A binder for this site on RNA polymerase sigma 70 from Pseudoalteromonas had to cover nonpolar helical surface bordered by charged side chains. Burying nonpolar groups is generally favorable, but taking water from a charge is costly unless a polar partner replaces it. All structures and outcomes described here were computed, and none was tested by experiment.

Target sequence: MNQAQEDLLVLAAQSGNSEAFTFLCKNYQQGVTRFAYKLCSDPQIVQDAVQNAWLKLAKNLHKLKDPRAFKSWLFKTVRWSVYDLMRAAKRDKEIIENDIDVVDIVASTKSESLDIASLIEQLPEIDKQVIHLFYLEEMQLTQIAEVLEVPLGTVKSRLFRARKALQKSVEEK

Starting minibinder, 79 residues: MSEEKKKLSKRIKKELKKLIKEVRKLVKRKKKGEDPEEVKKEFAELRKKNRELYKQSYLTGDGEALDYAIIKIGLIFDL

The two are predicted to dock like this:
């Protein structure tokens, strides 16, 4: 589906065409679920976050002034929903278990490995999200900046550094 | 995991390995300046194939490993 076709579906969905909205849901369900799993490994949180994001989009679709912003708005909403549910789960865990410190630590460590999977997983969390959104979801840099809520220049610099860090894993020897 | 999903995952992995070879060959032709209009068309075709393999990989249930191969192909395109 190209951008023009998506824009027409978004406009139709804004006008109350439920089939257009359903088509958008089916088109993006796999991608947003995969992105959510990049943020959180808990299947219940991922499933709930994606569902909550679709409910929020359905309620607020009429407020979207530019249909070209649909994709970035969706992924941004998914990202928010994942983090909201992770924070809620952390609070419930602390109440129930009392003494367990569960800390998500973003660690950047240098690796001697040229294996691309190892190198990607050692990147900071924001950099892994930039790589995911750029290469898997094929987002424009401005869309990525909107999803991650960072300046465009930050997206550009993080993508450049991530590519440089990954360069050896993709060059022929 | 079902045998059907395992078979799909193996097929996609095999297709991604073939795609890596095709993209590397095309990048070399681009750097030499050979047949620029044909190379441009072939880049578009290989990018489309990579996107289609990404979509299929979701059906396997073990897509994270396949994600790395898909990202690798994207990085090779940028060489």
């Amino acid at each position: 589906m190209n951008q023009a076709q998506e824009d027409l579906l978004v406009l139709a969905a804004q006008s109350g065409n439920s089939e257009a909205f359903t088509f958008l849901c089916k088109n993006y369900q796999q991608g947003v679920t995969r992105f959510a799993y990049k943020l959180c490994s808990d299947p219940q949180i991922v499933q709930d976050a994606v569902q909550n994001a679709w409910l929020k989009l359905a309620k607020n679709l009429h407020k979207l002034k530019d249909p070209r912003a649909f994709k970035s708005w969706l992924f941004k909403t998914v990202r928010w929903s994942v983090y909201d549910l992770m924070r809620a789960a952390k609070r419930d865990k602390e109440i129930i278990e009392n003494d367990i410190d569960v800390v998500d630590i973003v660690a950047s460590t240098k690796s001697e490995s040229l294996d691309i999977a190892s190198l990607i997983e050692q990147l900071p969390e924001i950099d892994k999200q930039v790589i995911h959104l750029f290469y898997l979801e094929e987002m424009q840099l401005t869309q990525i900046a909107e999803v991650l809520e960072v300046p465009l220049g930050t997206v550009k610099s993080r993508l450049f550094r991530a590519r440089k860090a990954l360069q050896k894993s993709v060059e022929e020897k | 995991m079902s045998e059907e999903k395992k078979k799909l995952s193996k097929r996609i992995k095999k297709e991604l390995k073939k795609l890596i070879k095709e993209v590397r060959k095309l990048v070399k032709r681009k750097k030499k300046g050979e047949d620029p209009e044909e190379v441009k068309k072939e880049f578009a075709e290989l990018r489309k194939k990579n996107r289609e393999l990404y979509k299929q990989s979701y059906l396997t249930g073990d897509g994270e490993a396949l994600d790395y191969a898909i990202i690798k192909i994207g990085l090779i395109f940028d060489l």

The binder's helix 3 lay against target I120, Y135, L136 and V170. Helix 2 met target R34, E137 and E138, and helix 1 reached target E172. Each mutant was made from and compared with the baseline, the best design up to that point.

The predicted grip of the L59I+L79Q mutant neither tightened nor loosened. Binder position 59, in helix 2, gave up a glancing contact with target Q30, and the terminal residue 79 went from resting against target V170 to grazing it. New polar links, from binder Y54 to target R34 and binder D67 to target K38, may have compensated. The baseline was unchanged.

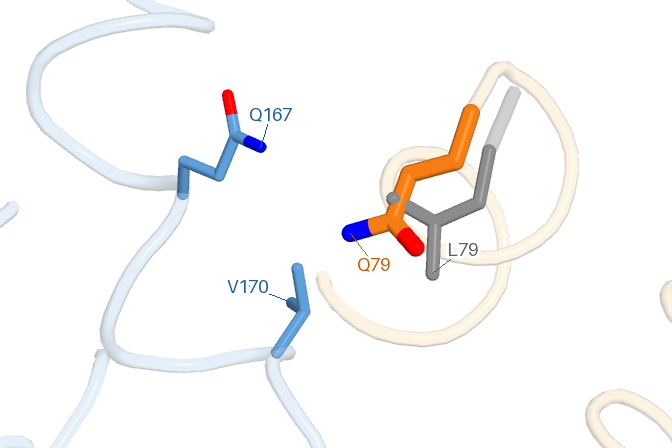
L79Q beside target Q167 and V170, with the old side chain gray, the new one orange and target residues blue. Each close-up shows one of several predicted models, with close polar atoms joined by dashes; the text goes by what most predictions agree on, which may be fewer bonds.

With V23A, the binder was expected to bind less tightly. Neither side chain at this helix 1 position made a lasting target contact, although binder Y68 lost its packing against target E121. The smaller alanine may have supported the binder's fold less well, and valine was retained.

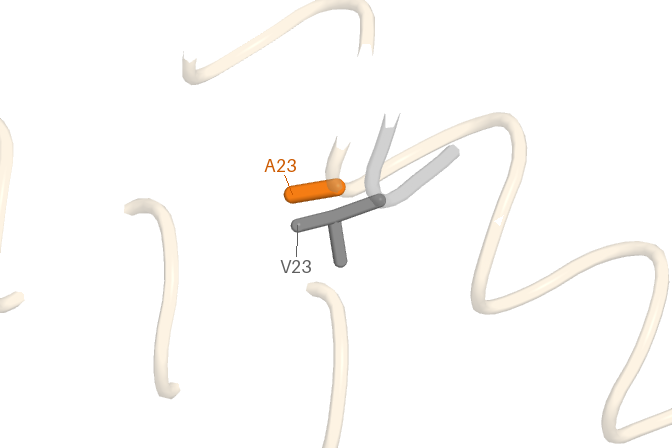
V23A, with no target residue near enough to draw.

For R24E+Y68I, the predicted hold on the target was far looser. Binder R24 had hydrogen-bonded to the backbone of target V170 and lain against E172, while binder Y68 had covered target A117, I120 and E121, hydrogen-bonding to the last. The mutant could not be placed reliably and was dropped. Neither replacement could donate those bonds, but their separate costs were unknown.

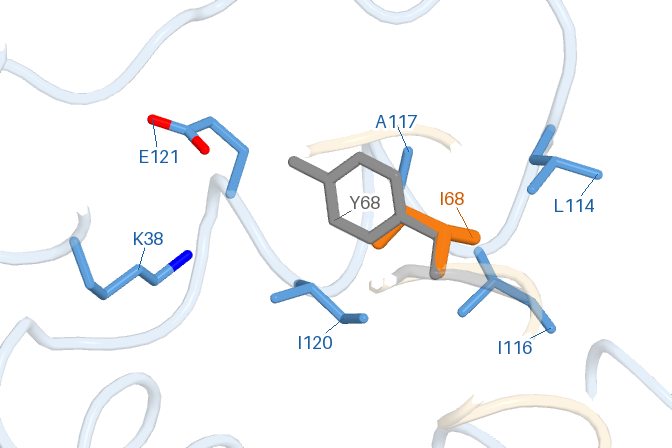
Y68I among target I116, A117, I120 and E121.

In the R51H mutant, the modelled interaction was strengthened. The helix 2 arginine had formed a salt bridge with target E138; histidine kept the packing against that glutamate and made a hydrogen bond instead. A shorter, less flexible side chain may have paid less to be held in place. R51H entered the baseline.

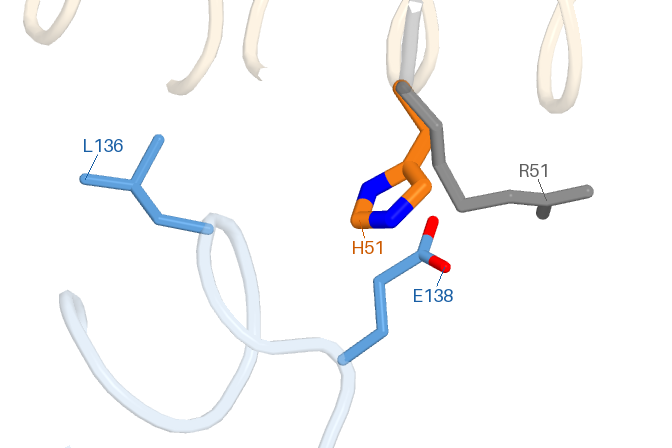
R51H beside target L136 and E138.

Due to G63A, the predicted interaction was undermined. The helix 3 glycine had brushed target R34, whereas alanine made no persistent contact. Binder H51 yielded target E138 to binder R47, and binder Y54 came away from target L136. The added methyl group may have disturbed the seating of the helices, and glycine stayed.

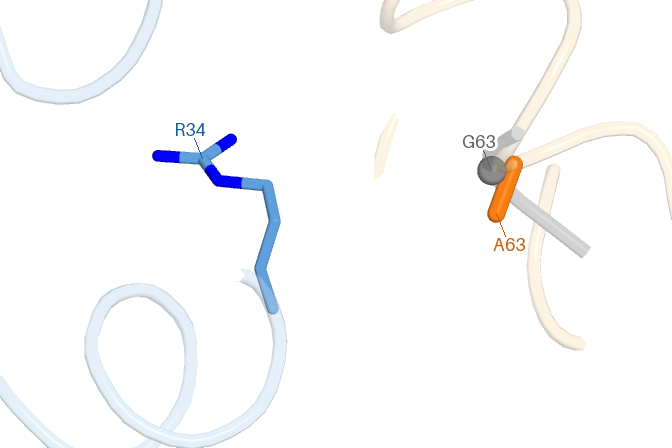
G63A near target R34.

The computed grip of the Y54W+L75Q mutant loosened greatly. Binder Y54, in helix 2, had lain on target L136 and hydrogen-bonded to E137, while binder L75, in helix 3, had nestled among target Y135, R163, L166 and V170. The mutant found no trustworthy placement and was rejected. Either a bulkier ring or a polar amide in a largely nonpolar pocket could have been responsible.

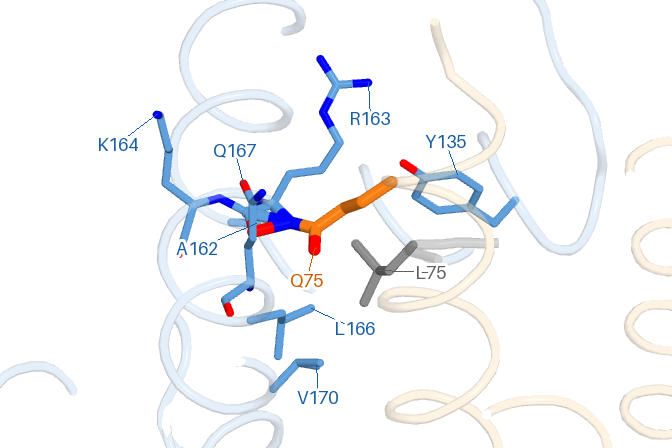
L75Q among target Y135, R163, L166 and V170.

With Y58F+G63A, the binder was expected to bind much less tightly. Binder Y58, in helix 2, had rested on target Q30 and G31, but neither new residue held the target, and binder Y54 lost target L136 and E137. Because G63A alone had cost less, removing the tyrosine hydroxyl probably added to the damage. The pair was discarded.

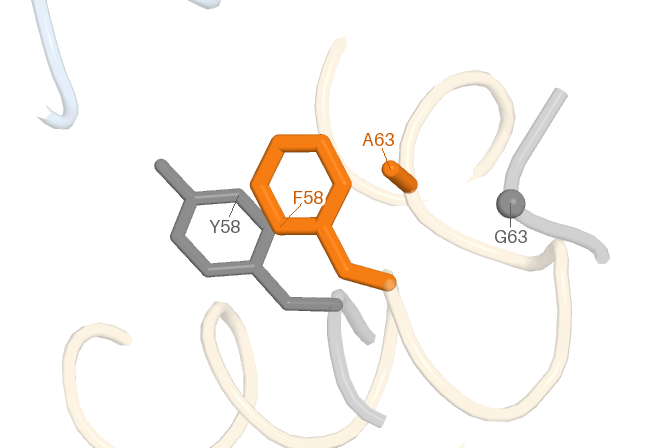
Y58F+G63A, with the old binder overlaid on the new pose and no target residue within drawing range.

The change H51L left a far looser predicted hold. Leucine's side chain could not hydrogen-bond to target E138 and lost contact with it. Binder R47 took up that glutamate, but binder Y54 lost target L136 and E137, and binder S57 lost its bond to target R34. Position 51 appeared to need a polar donor, and histidine remained.

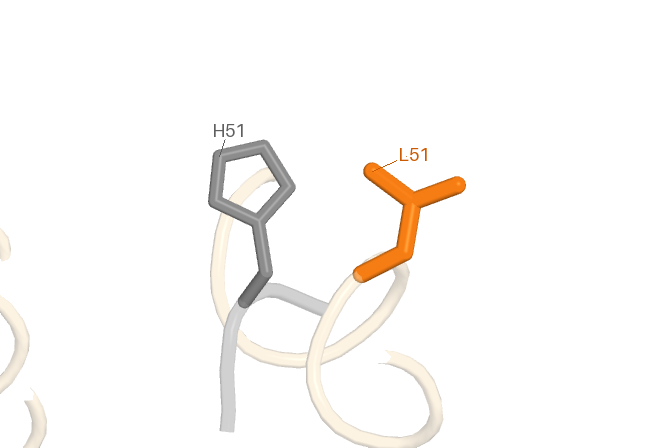
H51L, with the old binder overlaid on the new pose and no target residue close enough to show.

In the R24Y+R47H mutant, the modelled interaction was greatly weakened. Binder R24 had bonded to the backbone of target V170 and paired its charge with target E172, whereas binder R47, in helix 2, had only skimmed target E138. No dependable arrangement emerged for the mutant, which was set aside. Removing two arginines near glutamates was a plausible cause, though neither substitution was isolated.

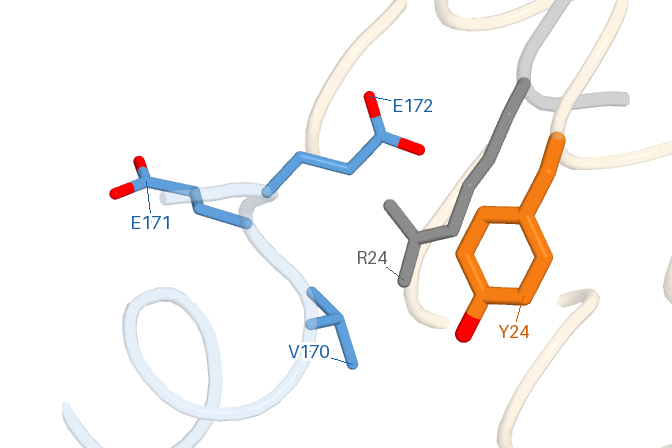
R24Y, overlaid on the earlier design's pose, near target V170, E171 and E172.

Due to Y68F, the predicted interaction was severely undermined. Phenylalanine still lay on target A117 and I120 but lost both the hydrogen bond and the packing with target E121. Farther away, binder H51 and Y54 lost their bonds to target E138 and E137. Since only a hydroxyl had been removed, that group probably helped to position the whole binder. Tyrosine was kept.

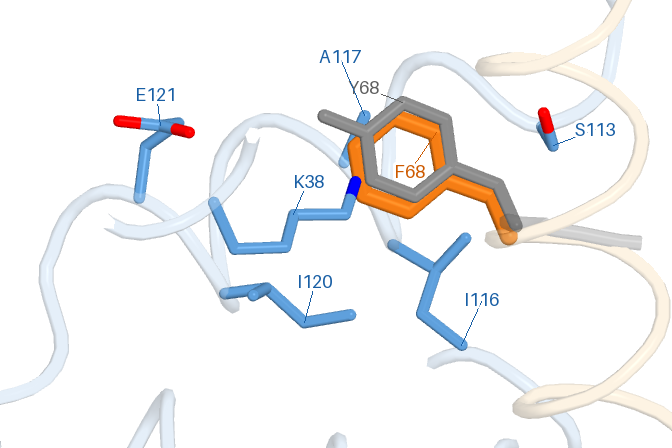
Y68F among target I116, A117, I120 and E121.

The computed grip of the L79V mutant loosened sharply. Leucine had leaned on target V170 and E171, whereas valine merely grazed target Q167. Binder H51 again yielded target E138 to binder R47. Valine's shorter reach may have mattered, although the earlier mutant carrying glutamine here had tolerated reduced packing. Leucine stayed.

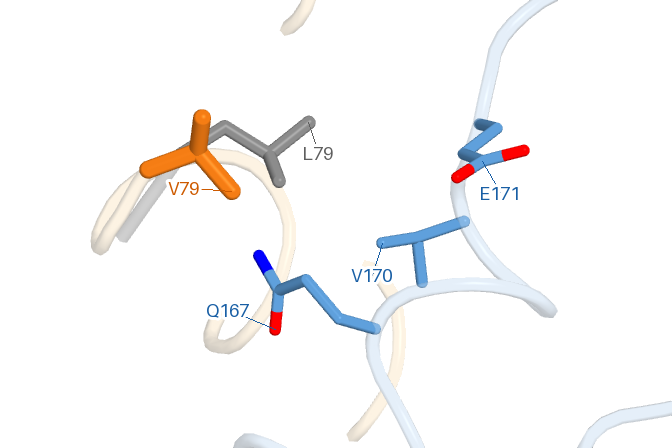
L79V near target Q167, V170 and E171.

With E64K, the binder was expected to bind far less tightly. The helix 3 glutamate had sat near the like charge of target E121, yet lysine found no lasting partner. The binder shifted, parting its H51 from target E138 and its Y54 from target L136. Those losses apparently outweighed any relief of repulsion, and glutamate was retained.

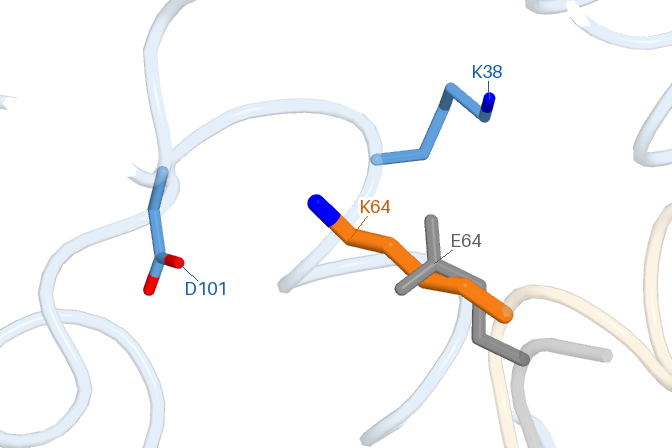
E64K near target K38 and D101.

For D67E+D78G, both in helix 3, the predicted hold was looser. The longer acid at position 67 still touched target L136 but lost the salt bridge to target R34. Glycine at 78 gave up a hydrogen bond to target Y135 and a salt bridge to target R163. Either substitution could have explained the decline, and neither was kept.

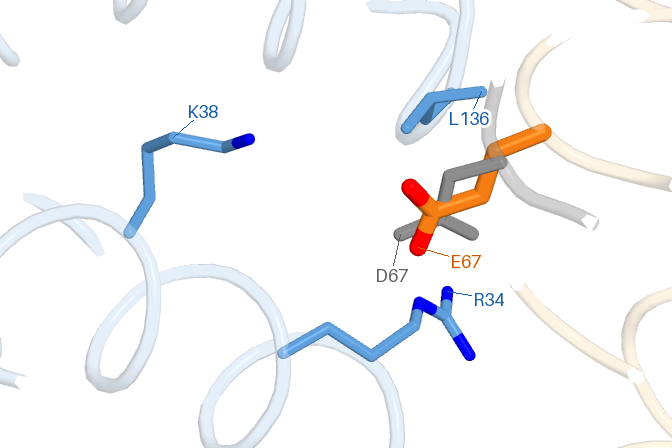
D67E beside target R34, K38 and L136.

In the K13R+F43I mutant, the modelled interaction was strengthened. Neither position, in binder helices 1 and 2 respectively, steadily touched the target before or after, and binder I76 lost its packing on target V170. The contacts did not explain the gain, and neither substitution could be credited alone. Both joined R51H in the baseline.

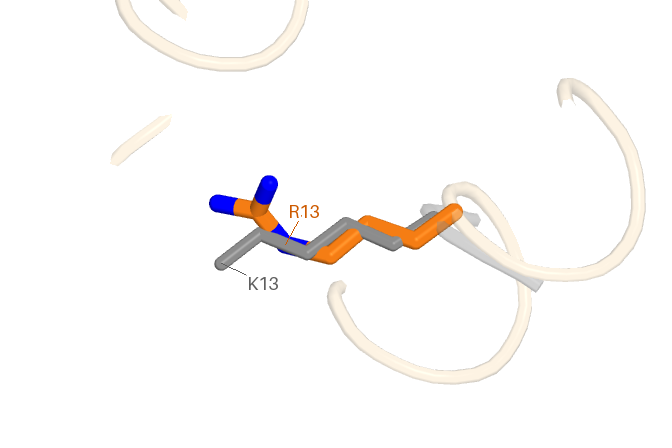
K13R, with no target residue near enough to draw.

Due to L46V+Y58F, the predicted interaction was badly undermined. Binder L46, in helix 2, had made no lasting target contact, while binder Y58 had covered target Q30, G31 and R34. The mutant's placement was uncertain, and it was dropped. This second large loss involving Y58F pointed to the hydroxyl, although that substitution was never tested alone.

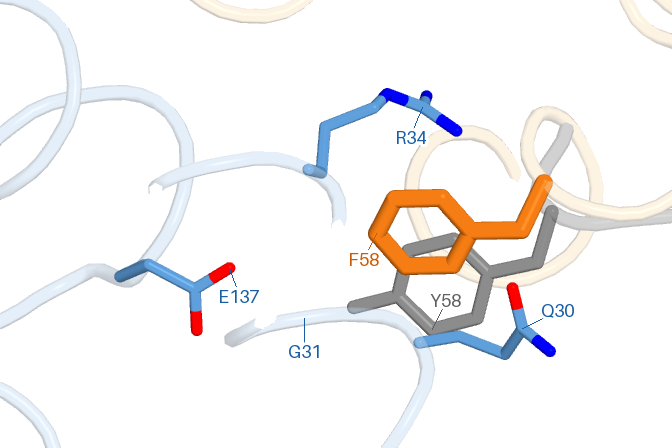
Y58F, overlaid on the earlier design's pose, near target Q30, G31, R34 and E137.

The computed grip of the E64G+L79Q mutant loosened greatly. Binder position 64 lost a light touch on target R34, and position 79 traded packing on target V170 and E171 for glancing contacts with Q167 and V170. Since L79Q had been tolerated earlier, glycine's tendency to destabilize helices was a possible cause, but the backgrounds differed. The baseline stood.

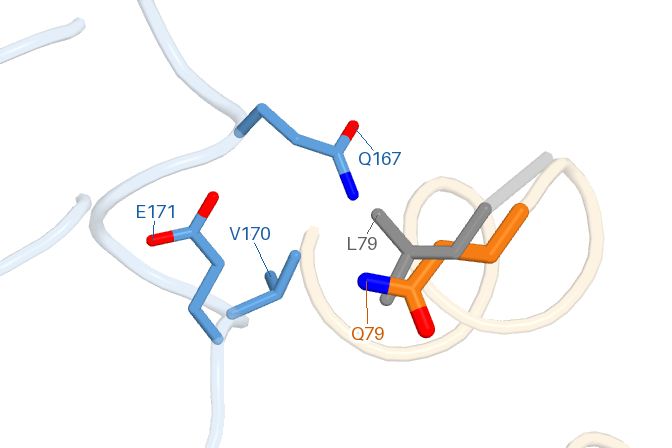
L79Q beside target Q167 and V170.

The best design carried K13R+F43I+R51H. It was predicted to bind far better than the start, with a confidently modelled interface.

Final sequence: MSEEKKKLSKRIRKELKKLIKEVRKLVKRKKKGEDPEEVKKEIAELRKKNHELYKQSYLTGDGEALDYAIIKIGLIFDL

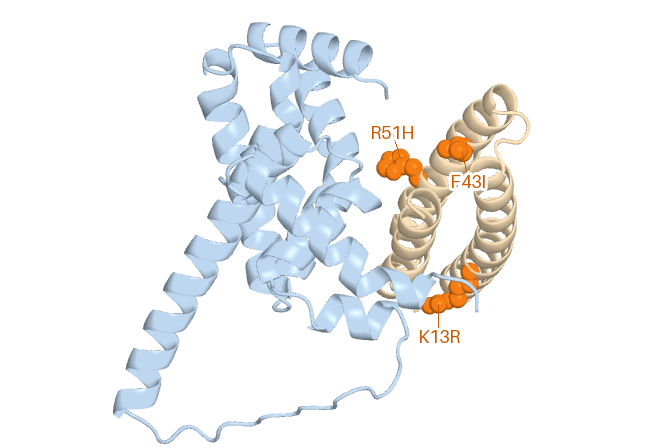
The final complex, with the target pale blue, the binder pale orange and the side chains of K13R, F43I and R51H as orange spheres.

The predictions favored a nonpolar face on binder helix 3, with I70, I71 and L75 covering the patch formed by target I120, I131, Y135, L136, L166 and V170, and leucine rather than valine at binder position 79. Around it they favored side chains combining packing with a polar group: binder Y68 at target E121, Y54 at E137, H51 at E138, and Y58 over Q30, G31 and R34. Complementary charges lined the rim, with binder R24 and K28 near target E172, and binder D67 and D78 paired with target R34 and R163. On the binder, the predictions argued against stripping the tyrosine hydroxyls, making position 51 nonpolar, enlarging G63, shrinking V23 or reversing the charge of E64.